Biochemist: The target is a DUF1284 domain-containing protein from Methanobrevibacter, with this sequence: MKLFLRGHHLLCLKGFQGYGYDENFTENMIEVNEKRKLPQTNVYLTNAPDDICKACPNLKNNICGDELQNERIINMDNEVLNKLDISKEHNSVDLFEKIDNIFNTKESVSKICFECMWHDKCLFYQKLSNNR

The starting design is a 93-residue minibinder: QNRRRIDVDPEVVYRVRLRRFRDDDGNEVARAFVAEYERRDGDAPPEQMLRAFMIRARRIGGRWRLSFANVPYDLNLLVLALATRILLDFIRQ

A model of the two together, with the target as the first chain:
Amino acid sequence: MKLFLRGHHLLCLKGFQGYGYDENFTENMIEVNEKRKLPQTNVYLTNAPDDICKACPNLKNNICGDELQNERIINMDNEVLNKLDISKEHNSVDLFEKIDNIFNTKESVSKICFECMWHDKCLFYQKLSNNR
Amino acid sequence: QNRRRIDVDPEVVYRVRLRRFRDDDGNEVARAFVAEYERRDGDAPPEQMLRAFMIRARRIGGRWRLSFANVPYDLNLLVLALATRILLDFIRQ
Repeated sequence: MKLFLRGHHLLCLKGFQGYGYDENFTENMIEVNEKRKLPQTNVYLTNAPDDICKACPNLKNNICGDELQNERIINMDNEVLNKLDISKEHNSVDLFEKIDNIFNTKESVSKICFECMWHDKCLFYQKLSNNR
Repeated sequence: QNRRRIDVDPEVVYRVRLRRFRDDDGNEVARAFVAEYERRDGDAPPEQMLRAFMIRARRIGGRWRLSFANVPYDLNLLVLALATRILLDFIRQ
């Protein structure tokens, strides 16, 4: 089983507790979140629209929102991807464990989750320690 | 049809979408997608969904096995019980 995931979605999936834009997006997000937990799922990394974006109401003509917002999202992706090997297939369970080890403080995600509207609903962000 | 409603909470209402399909192994699967909406006054304008979860029933070896995906830890237990009953009734049709 294969998933295509852009960089910042690796963090968002871990914080997802069912809040989303609409039913279609949220249904797809739940499905992807279940698939990533299966031991045989492999992930291909990208900084372009992925398997979550395909159901996003904000995606139009391969652009998320407007051009400025889309550039911000790509920059968020690259902050995650720069710490990973994007040239290879990843086992999903191993990948998400690696994400936990890399992104384990609020400072470590500050350039990724900077303007996230979901901070108060994100289980991943809420559990991160401050710099101690 | 394949839609139901759970209206037992004073602040929110739930919409249930039911679906049947077969998984990759050929097992029968029934699924309830349960979406939480803020309760609205007046002439029901379009609501925005708050959050959602899923219940799946998969038939394996002649038995139905339930699995739960993304169930909020603070969900009203009556809602969970009703959504589960709705799914079980759906698979008996």

How does it sit on the target?

Structural biologist: All the structures and binding effects here are computed predictions, with no experimental measurement behind them. The binder lays its strands across an acidic target helix and the loop before it. Binder Arg17 forms salt bridges with target Glu23 and Glu27, and binder Arg31 with target Glu27 and Glu31. The binder's Phe33, Ala35, Tyr37 and Met54 rest against that helix. At the loop, binder Met49 and Arg51 cover parts of the target stretch from Gly18 to Asp22, while binder Ala52 makes a backbone-to-backbone hydrogen bond with target Gly18.

Biochemist: Call the best design so far the parent. Should I prioritize the binder swap A44E when choosing what to make?

Structural biologist: There's no particular reason to; predicted binding is about unchanged. Neither alanine nor glutamate at this binder loop position keeps contact with the target, so the new charge has no partner there. The starting design remains the parent.

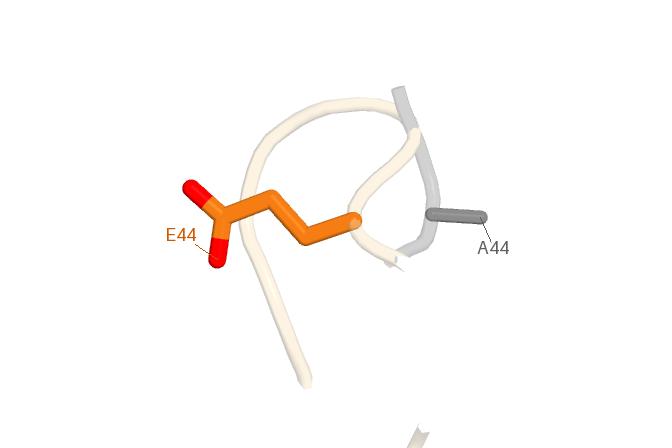
A44E, with the old side chain gray and the new one orange; target residues, blue in these close-ups, are too distant to appear here. In every panel, a dashed line is a polar contact in that particular model; the text goes by what most predictions agree on, which may be fewer bonds.

Biochemist: Could you check whether Y73E with V79A gives the target a stronger partner than the parent?

Structural biologist: It gives an equivalent one, by prediction. Binder Tyr73 is in a loop and Val79 in the helix, and neither they nor their replacements steadily touch the target. We keep neither swap.

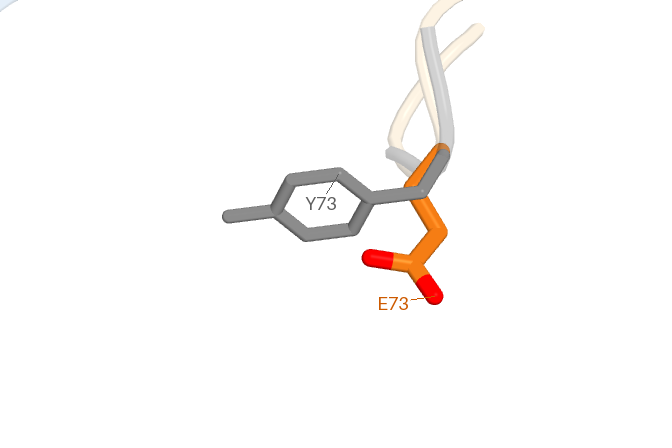
Y73E, with no target residue near enough to show.

Biochemist: Is binding worse or better with R17L and A35T?

Structural biologist: Worse, as modelled, so the parent stays. On the binder's second strand, leucine gives up Arg17's salt bridges to target Glu23 and Glu27. On its third, Thr35 touches target Glu23 as alanine does. Removing a positive charge from an acidic patch is the likelier cause, though the swaps aren't separated.

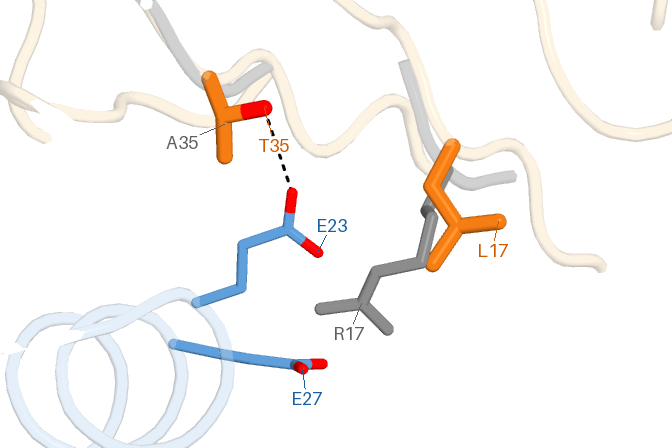
R17L and A35T beside target Glu23 and Glu27.

Biochemist: Is the M54Y variant going to bind worse?

Structural biologist: No, it's expected to bind about equally. On the binder's fourth strand, tyrosine keeps methionine's contact with target Ile30 and adds a hydrogen bond to target Glu31. Meanwhile binder Tyr37 and Met49 lose some packing, which may cancel the gain. The parent keeps Met54.

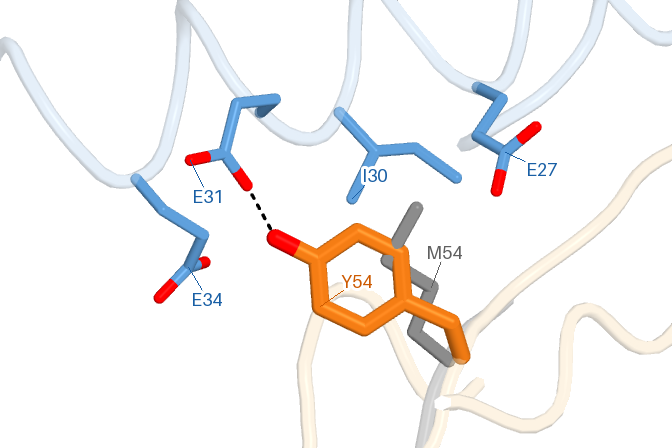
M54Y with target Glu27, Ile30, Glu31 and Glu34.

Biochemist: Should I prioritize M49P with V79L?

Structural biologist: No, deprioritize it; predicted binding falls. Binder Met49 reaches from a loop across target Gly20, Asp22, Glu23 and Thr26, whereas proline touches only Asp22. Binder Arg51 also loses its packing, and position 79 still has no lasting contact. Despite some new contacts elsewhere, I suspect short, rigid proline covers this surface too poorly. The parent stands.

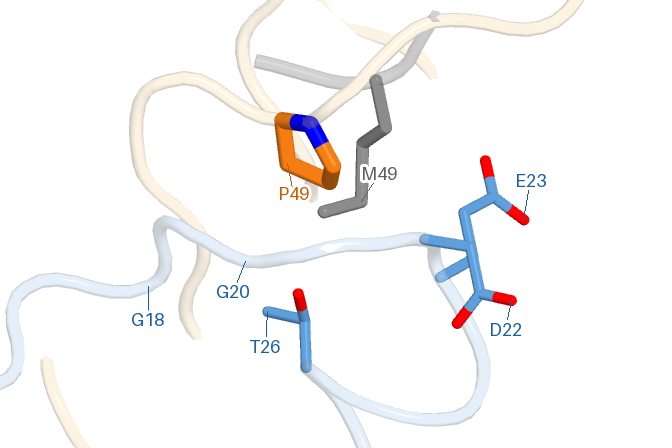
M49P with target Gly18, Gly20, Asp22, Glu23 and Thr26.

Biochemist: Does F33L with F53W give the target a stronger partner?

Structural biologist: Yes, a stronger one is predicted, and it becomes the parent. On the binder's third strand, Phe33 touches target Glu23, Thr26, Glu27 and Ile30; leucine keeps only the glutamates. Binder position 53, on the fourth strand, just grazes target Ile30 with either ring.

Elsewhere, binder Arg3 gains a salt bridge to target Glu23, binder Arg17 a hydrogen bond to target Asn24, and binder Ala52 contact with target Thr26. The smaller leucine may let its neighbours settle closer, but this pair alone can't assign the credit.

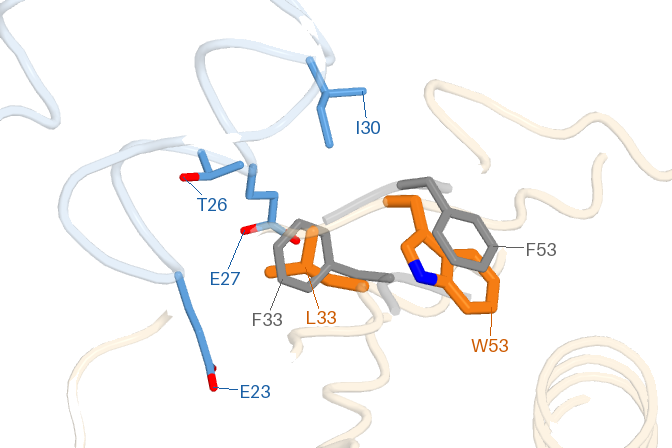
F33L and F53W with target Glu23, Thr26, Glu27 and Ile30.

Biochemist: Is binding worse or better with Y37N and N70I?

Structural biologist: Far worse in the prediction, so neither is kept. In the parent, binder Tyr37 on the third strand leans on and hydrogen-bonds to target Glu23, while binder Asn70, in a loop, touches target Phe16. The variant can't be placed reliably, so its contacts are unknown. Asparagine may be too short to stand in for tyrosine, but either swap could be responsible.

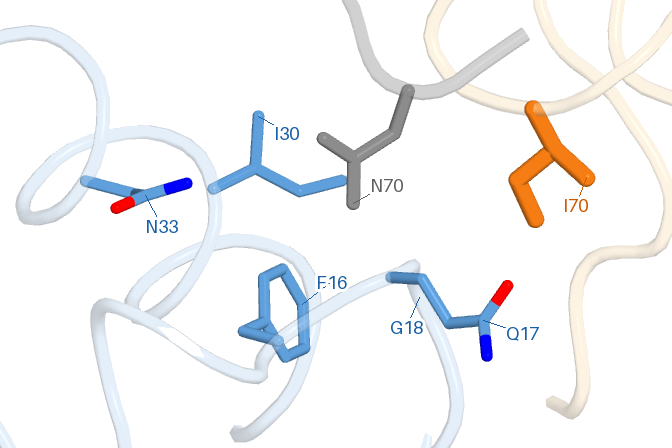
N70I, with the variant overlaid on the parent's pose, near target Phe16, Gln17, Gly18, Ile30 and Asn33.

Biochemist: Is the variant with R17Q and R51M going to bind worse?

Structural biologist: Yes, it's predicted to, and the parent stays. Binder Gln17 hydrogen-bonds to target Glu23, replacing arginine's bond to target Asn24 and salt bridge to Glu27. On the binder's fourth strand, Met51 lies against target Gly18 and Tyr19 but lacks arginine's hydrogen bond to Tyr19. Salt bridges to target Glu31 also disappear. Both swaps remove positive charge, which plausibly matters against this acidic surface.

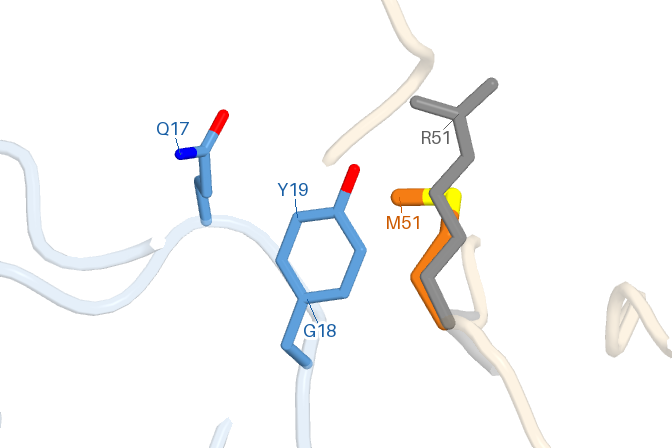
R51M beside target Gln17, Gly18 and Tyr19.

Biochemist: Does M54D deserve priority?

Structural biologist: No, computed binding falls, so we leave it. Binder Met54 rests against target Ile30 and Glu31, while aspartate scarcely reaches Ile30. A short, charged side chain is probably a poor cover for a hydrophobic residue flanked by glutamates.

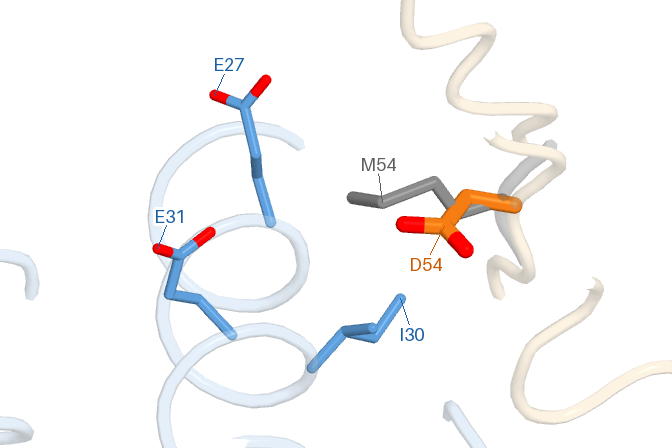
M54D with target Glu27, Ile30 and Glu31.

Biochemist: Could you check whether R65E makes a stronger partner than the parent?

Structural biologist: It makes a far weaker one, by prediction, and isn't kept. Binder Arg65, on the fifth strand, has no steady contact with the target, yet the variant has no trustworthy binding pose. The contacts don't explain this. An effect on the binder's fold or overall charge is only a guess.

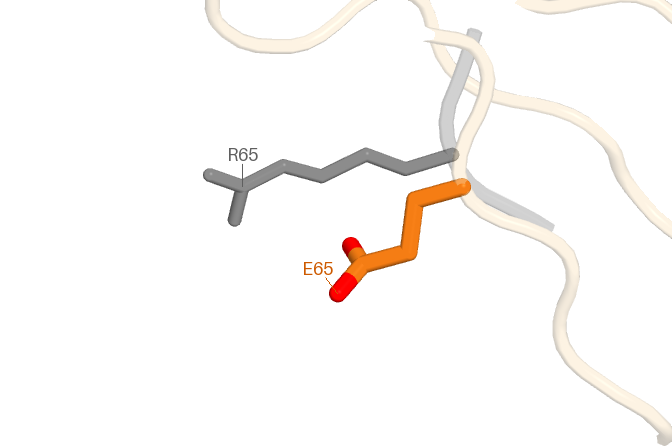
R65E, with the variant overlaid on the parent's pose and no target residue close enough to draw.

Biochemist: Is binding worse or better with R56D?

Structural biologist: Better, as modelled, and this is the new parent. Arg56, on the binder's fourth strand, forms salt bridges with target Glu31 and Glu34, while aspartate holds no steady contact. Binder Arg31 and Asn70 lose some packing too, so the contacts don't account for the gain. In general, an exposed salt bridge need not repay the cost of displacing water and immobilizing a long side chain.

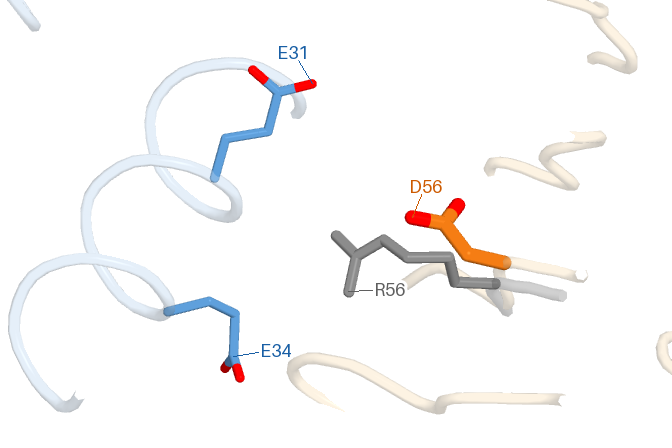
R56D with target Glu31 and Glu34.

Biochemist: Is the W53F variant going to bind worse?

Structural biologist: No, about equally, the prediction says. Either ring only brushes target Ile30. Since this restores the binder's original Phe53 without apparent cost, it suggests that F33L supplies the earlier pair's benefit. The parent retains Trp53.

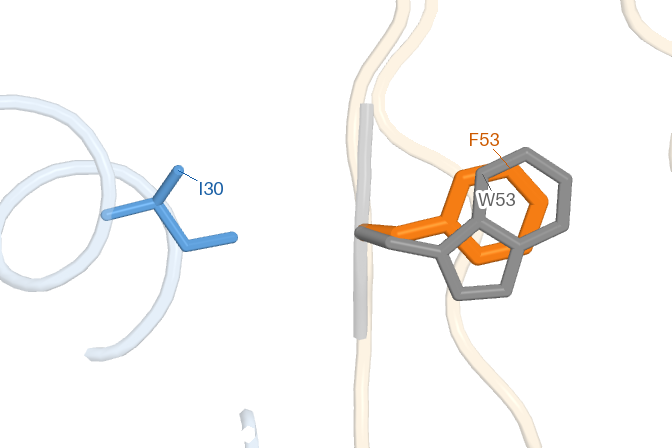
W53F beside target Ile30.

Biochemist: Should I prioritize R17Y with A52L?

Structural biologist: No, predicted binding falls sharply, and the parent stays. Binder Arg17 normally engages target Glu23, Asn24 and Glu27, while binder Ala52 pairs its backbone with target Gly18 and touches target Thr26. The variant has no dependable pose to compare. Tyrosine removes the charge, and leucine may be too bulky where the backbones meet, but I can't separate those effects.

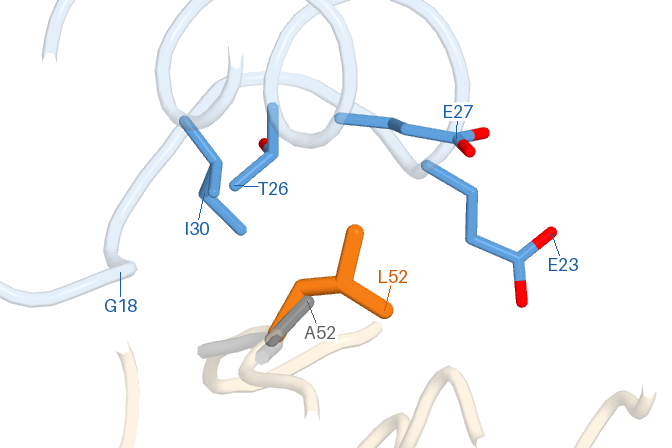
A52L with target Gly18, Glu23, Thr26, Glu27 and Ile30.

Biochemist: Would L33H with R51G give the target a stronger partner?

Structural biologist: No, a weaker one is expected, so neither carries forward. Binder His33 keeps leucine's contacts with target Glu23 and Glu27 and adds a hydrogen bond to target Thr26. Binder Gly51, however, only skims target Gly18 and Tyr19, where arginine packs. Losing that side chain, and perhaps loosening the strand with glycine, seems the likelier problem.

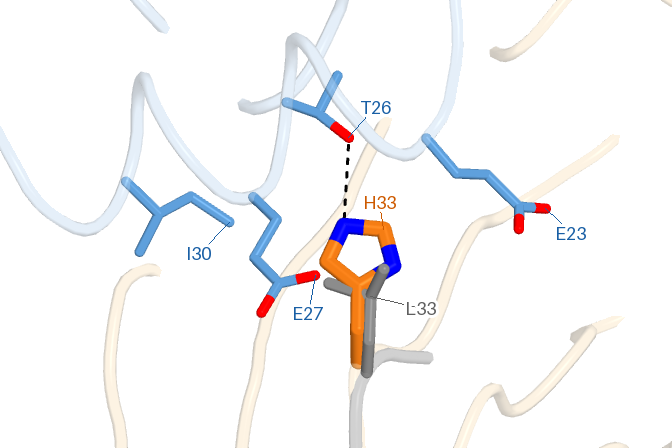
L33H with target Glu23, Thr26, Glu27 and Ile30.

Biochemist: Is binding worse or better with R3Y and M49F?

Structural biologist: Better, by prediction, and both join the parent. On the binder's first strand, Tyr3 hardly reaches target Glu23, giving up arginine's salt bridge. Binder Phe49 keeps methionine's contacts with target Gly20, Asp22, Glu23 and Thr26 and adds target Tyr21. Binder Asn70 also gains packing and a hydrogen bond with target Glu34, although binder Asp56 now sits near that same negative charge. A broad ring plausibly covers the target loop better, but neither swap is isolated.

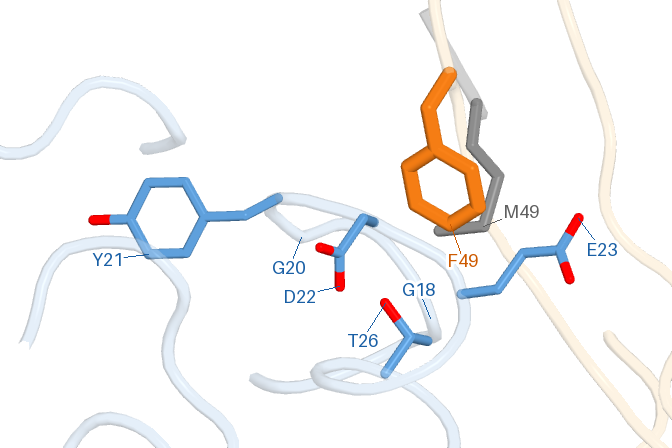
M49F with target Gly18, Gly20, Tyr21, Asp22, Glu23 and Thr26.

Biochemist: On this parent, is the M54Y variant going to bind worse?

Structural biologist: Yes, far worse in the prediction, so methionine stays. Binder Tyr54 still touches target Ile30, but this time hydrogen-bonds to target Glu34. Binder Arg31 trades its salt bridges with target Glu27 and Glu31 for Glu34, and binder Arg17 loses its bond to target Asn24. The ring seems to disturb the surrounding polar network, so a swap tolerated in one parent can be costly in another.

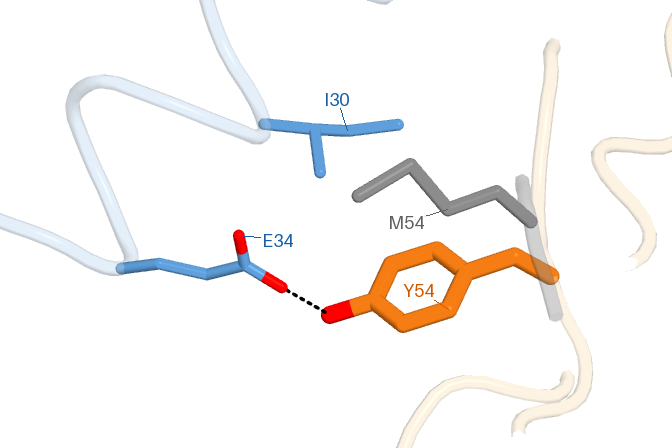
M54Y beside target Ile30 and Glu34.

Biochemist: Should R51N be among the binders I make first?

Structural biologist: No, modelled binding falls, and we keep arginine. Binder Asn51 still lies against target Gly18 and Tyr19 but lacks the hydrogen bond to Tyr19. Binder Asn70 also lets go of target Glu34. As a lone swap, this shows that position 51 matters, perhaps through arginine's reach and charge.

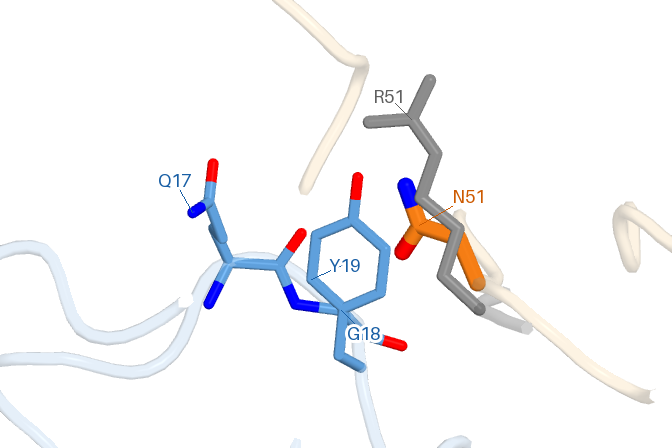
R51N with target Gln17, Gly18 and Tyr19.

Biochemist: Could you check whether R17K with R51S gives the target a stronger partner?

Structural biologist: It's predicted to be a weaker one, so the parent stands. Binder Lys17 stays positive but loses the salt bridge to target Glu27 and the hydrogen bond to target Asn24. Binder Ser51 touches the target loop without bonding to its Tyr19. Charge alone may not replace arginine's broad hydrogen-bonding group, though either swap could cause the drop.

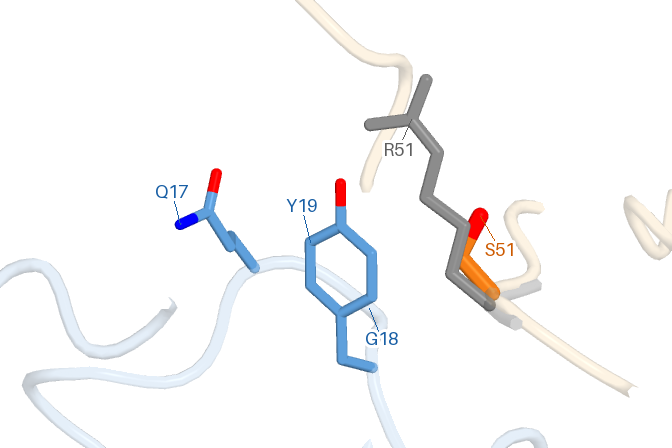
R51S with target Gln17, Gly18 and Tyr19.

Biochemist: Which design comes out best overall?

Structural biologist: The one carrying R3Y, F33L, M49F, F53W and R56D. It's predicted to bind far better than the start, with a confidently modelled interface. Its sequence is: QNYRRIDVDPEVVYRVRLRRFRDDDGNEVARALVAEYERRDGDAPPEQFLRAWMIDARRIGGRWRLSFANVPYDLNLLVLALATRILLDFIRQ

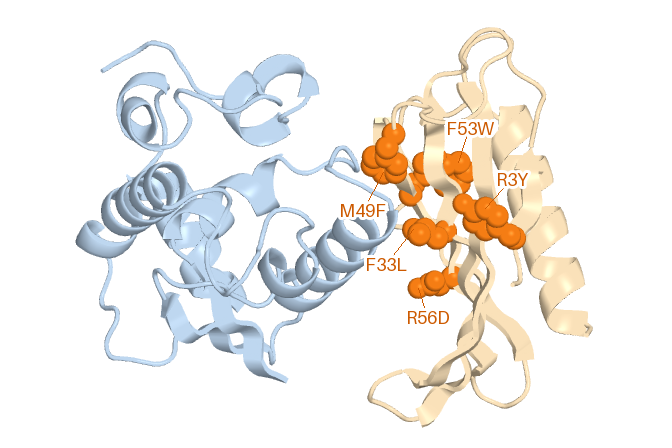
The whole final complex, with the target pale blue, the binder pale orange and side chains that differ from the start as orange spheres.

Biochemist: So what does this target want from a binder?

Structural biologist: The predictions favor arginines facing the acidic helix: binder Arg17, Arg19 and Arg31 pair with target Glu27, and the latter two with target Glu31. Binder Tyr37 and Asn70 add hydrogen bonds to target Glu23 and Glu34, respectively. For packing on the helix, they favor moderately sized hydrophobic side chains, with binder Leu33 against target Glu27 and binder Met54 over target Ile30. At the target loop, they favor the binder's aromatic Phe49, long, positive Arg51 and small Ala52 with its backbone hydrogen bond. Several of these preferences rest on paired swaps, and those for Arg19 and Arg31 on contacts alone.

On the binder, the predictions argue against replacing Arg17 or Arg51, putting proline at 49, adding bulk at 52, or using aspartate or tyrosine at 54. Charge needs judging position by position: they favor aspartate over a salt-bridging arginine at 56, yet strongly disfavor glutamate at 65, where arginine makes no steady contact with the target.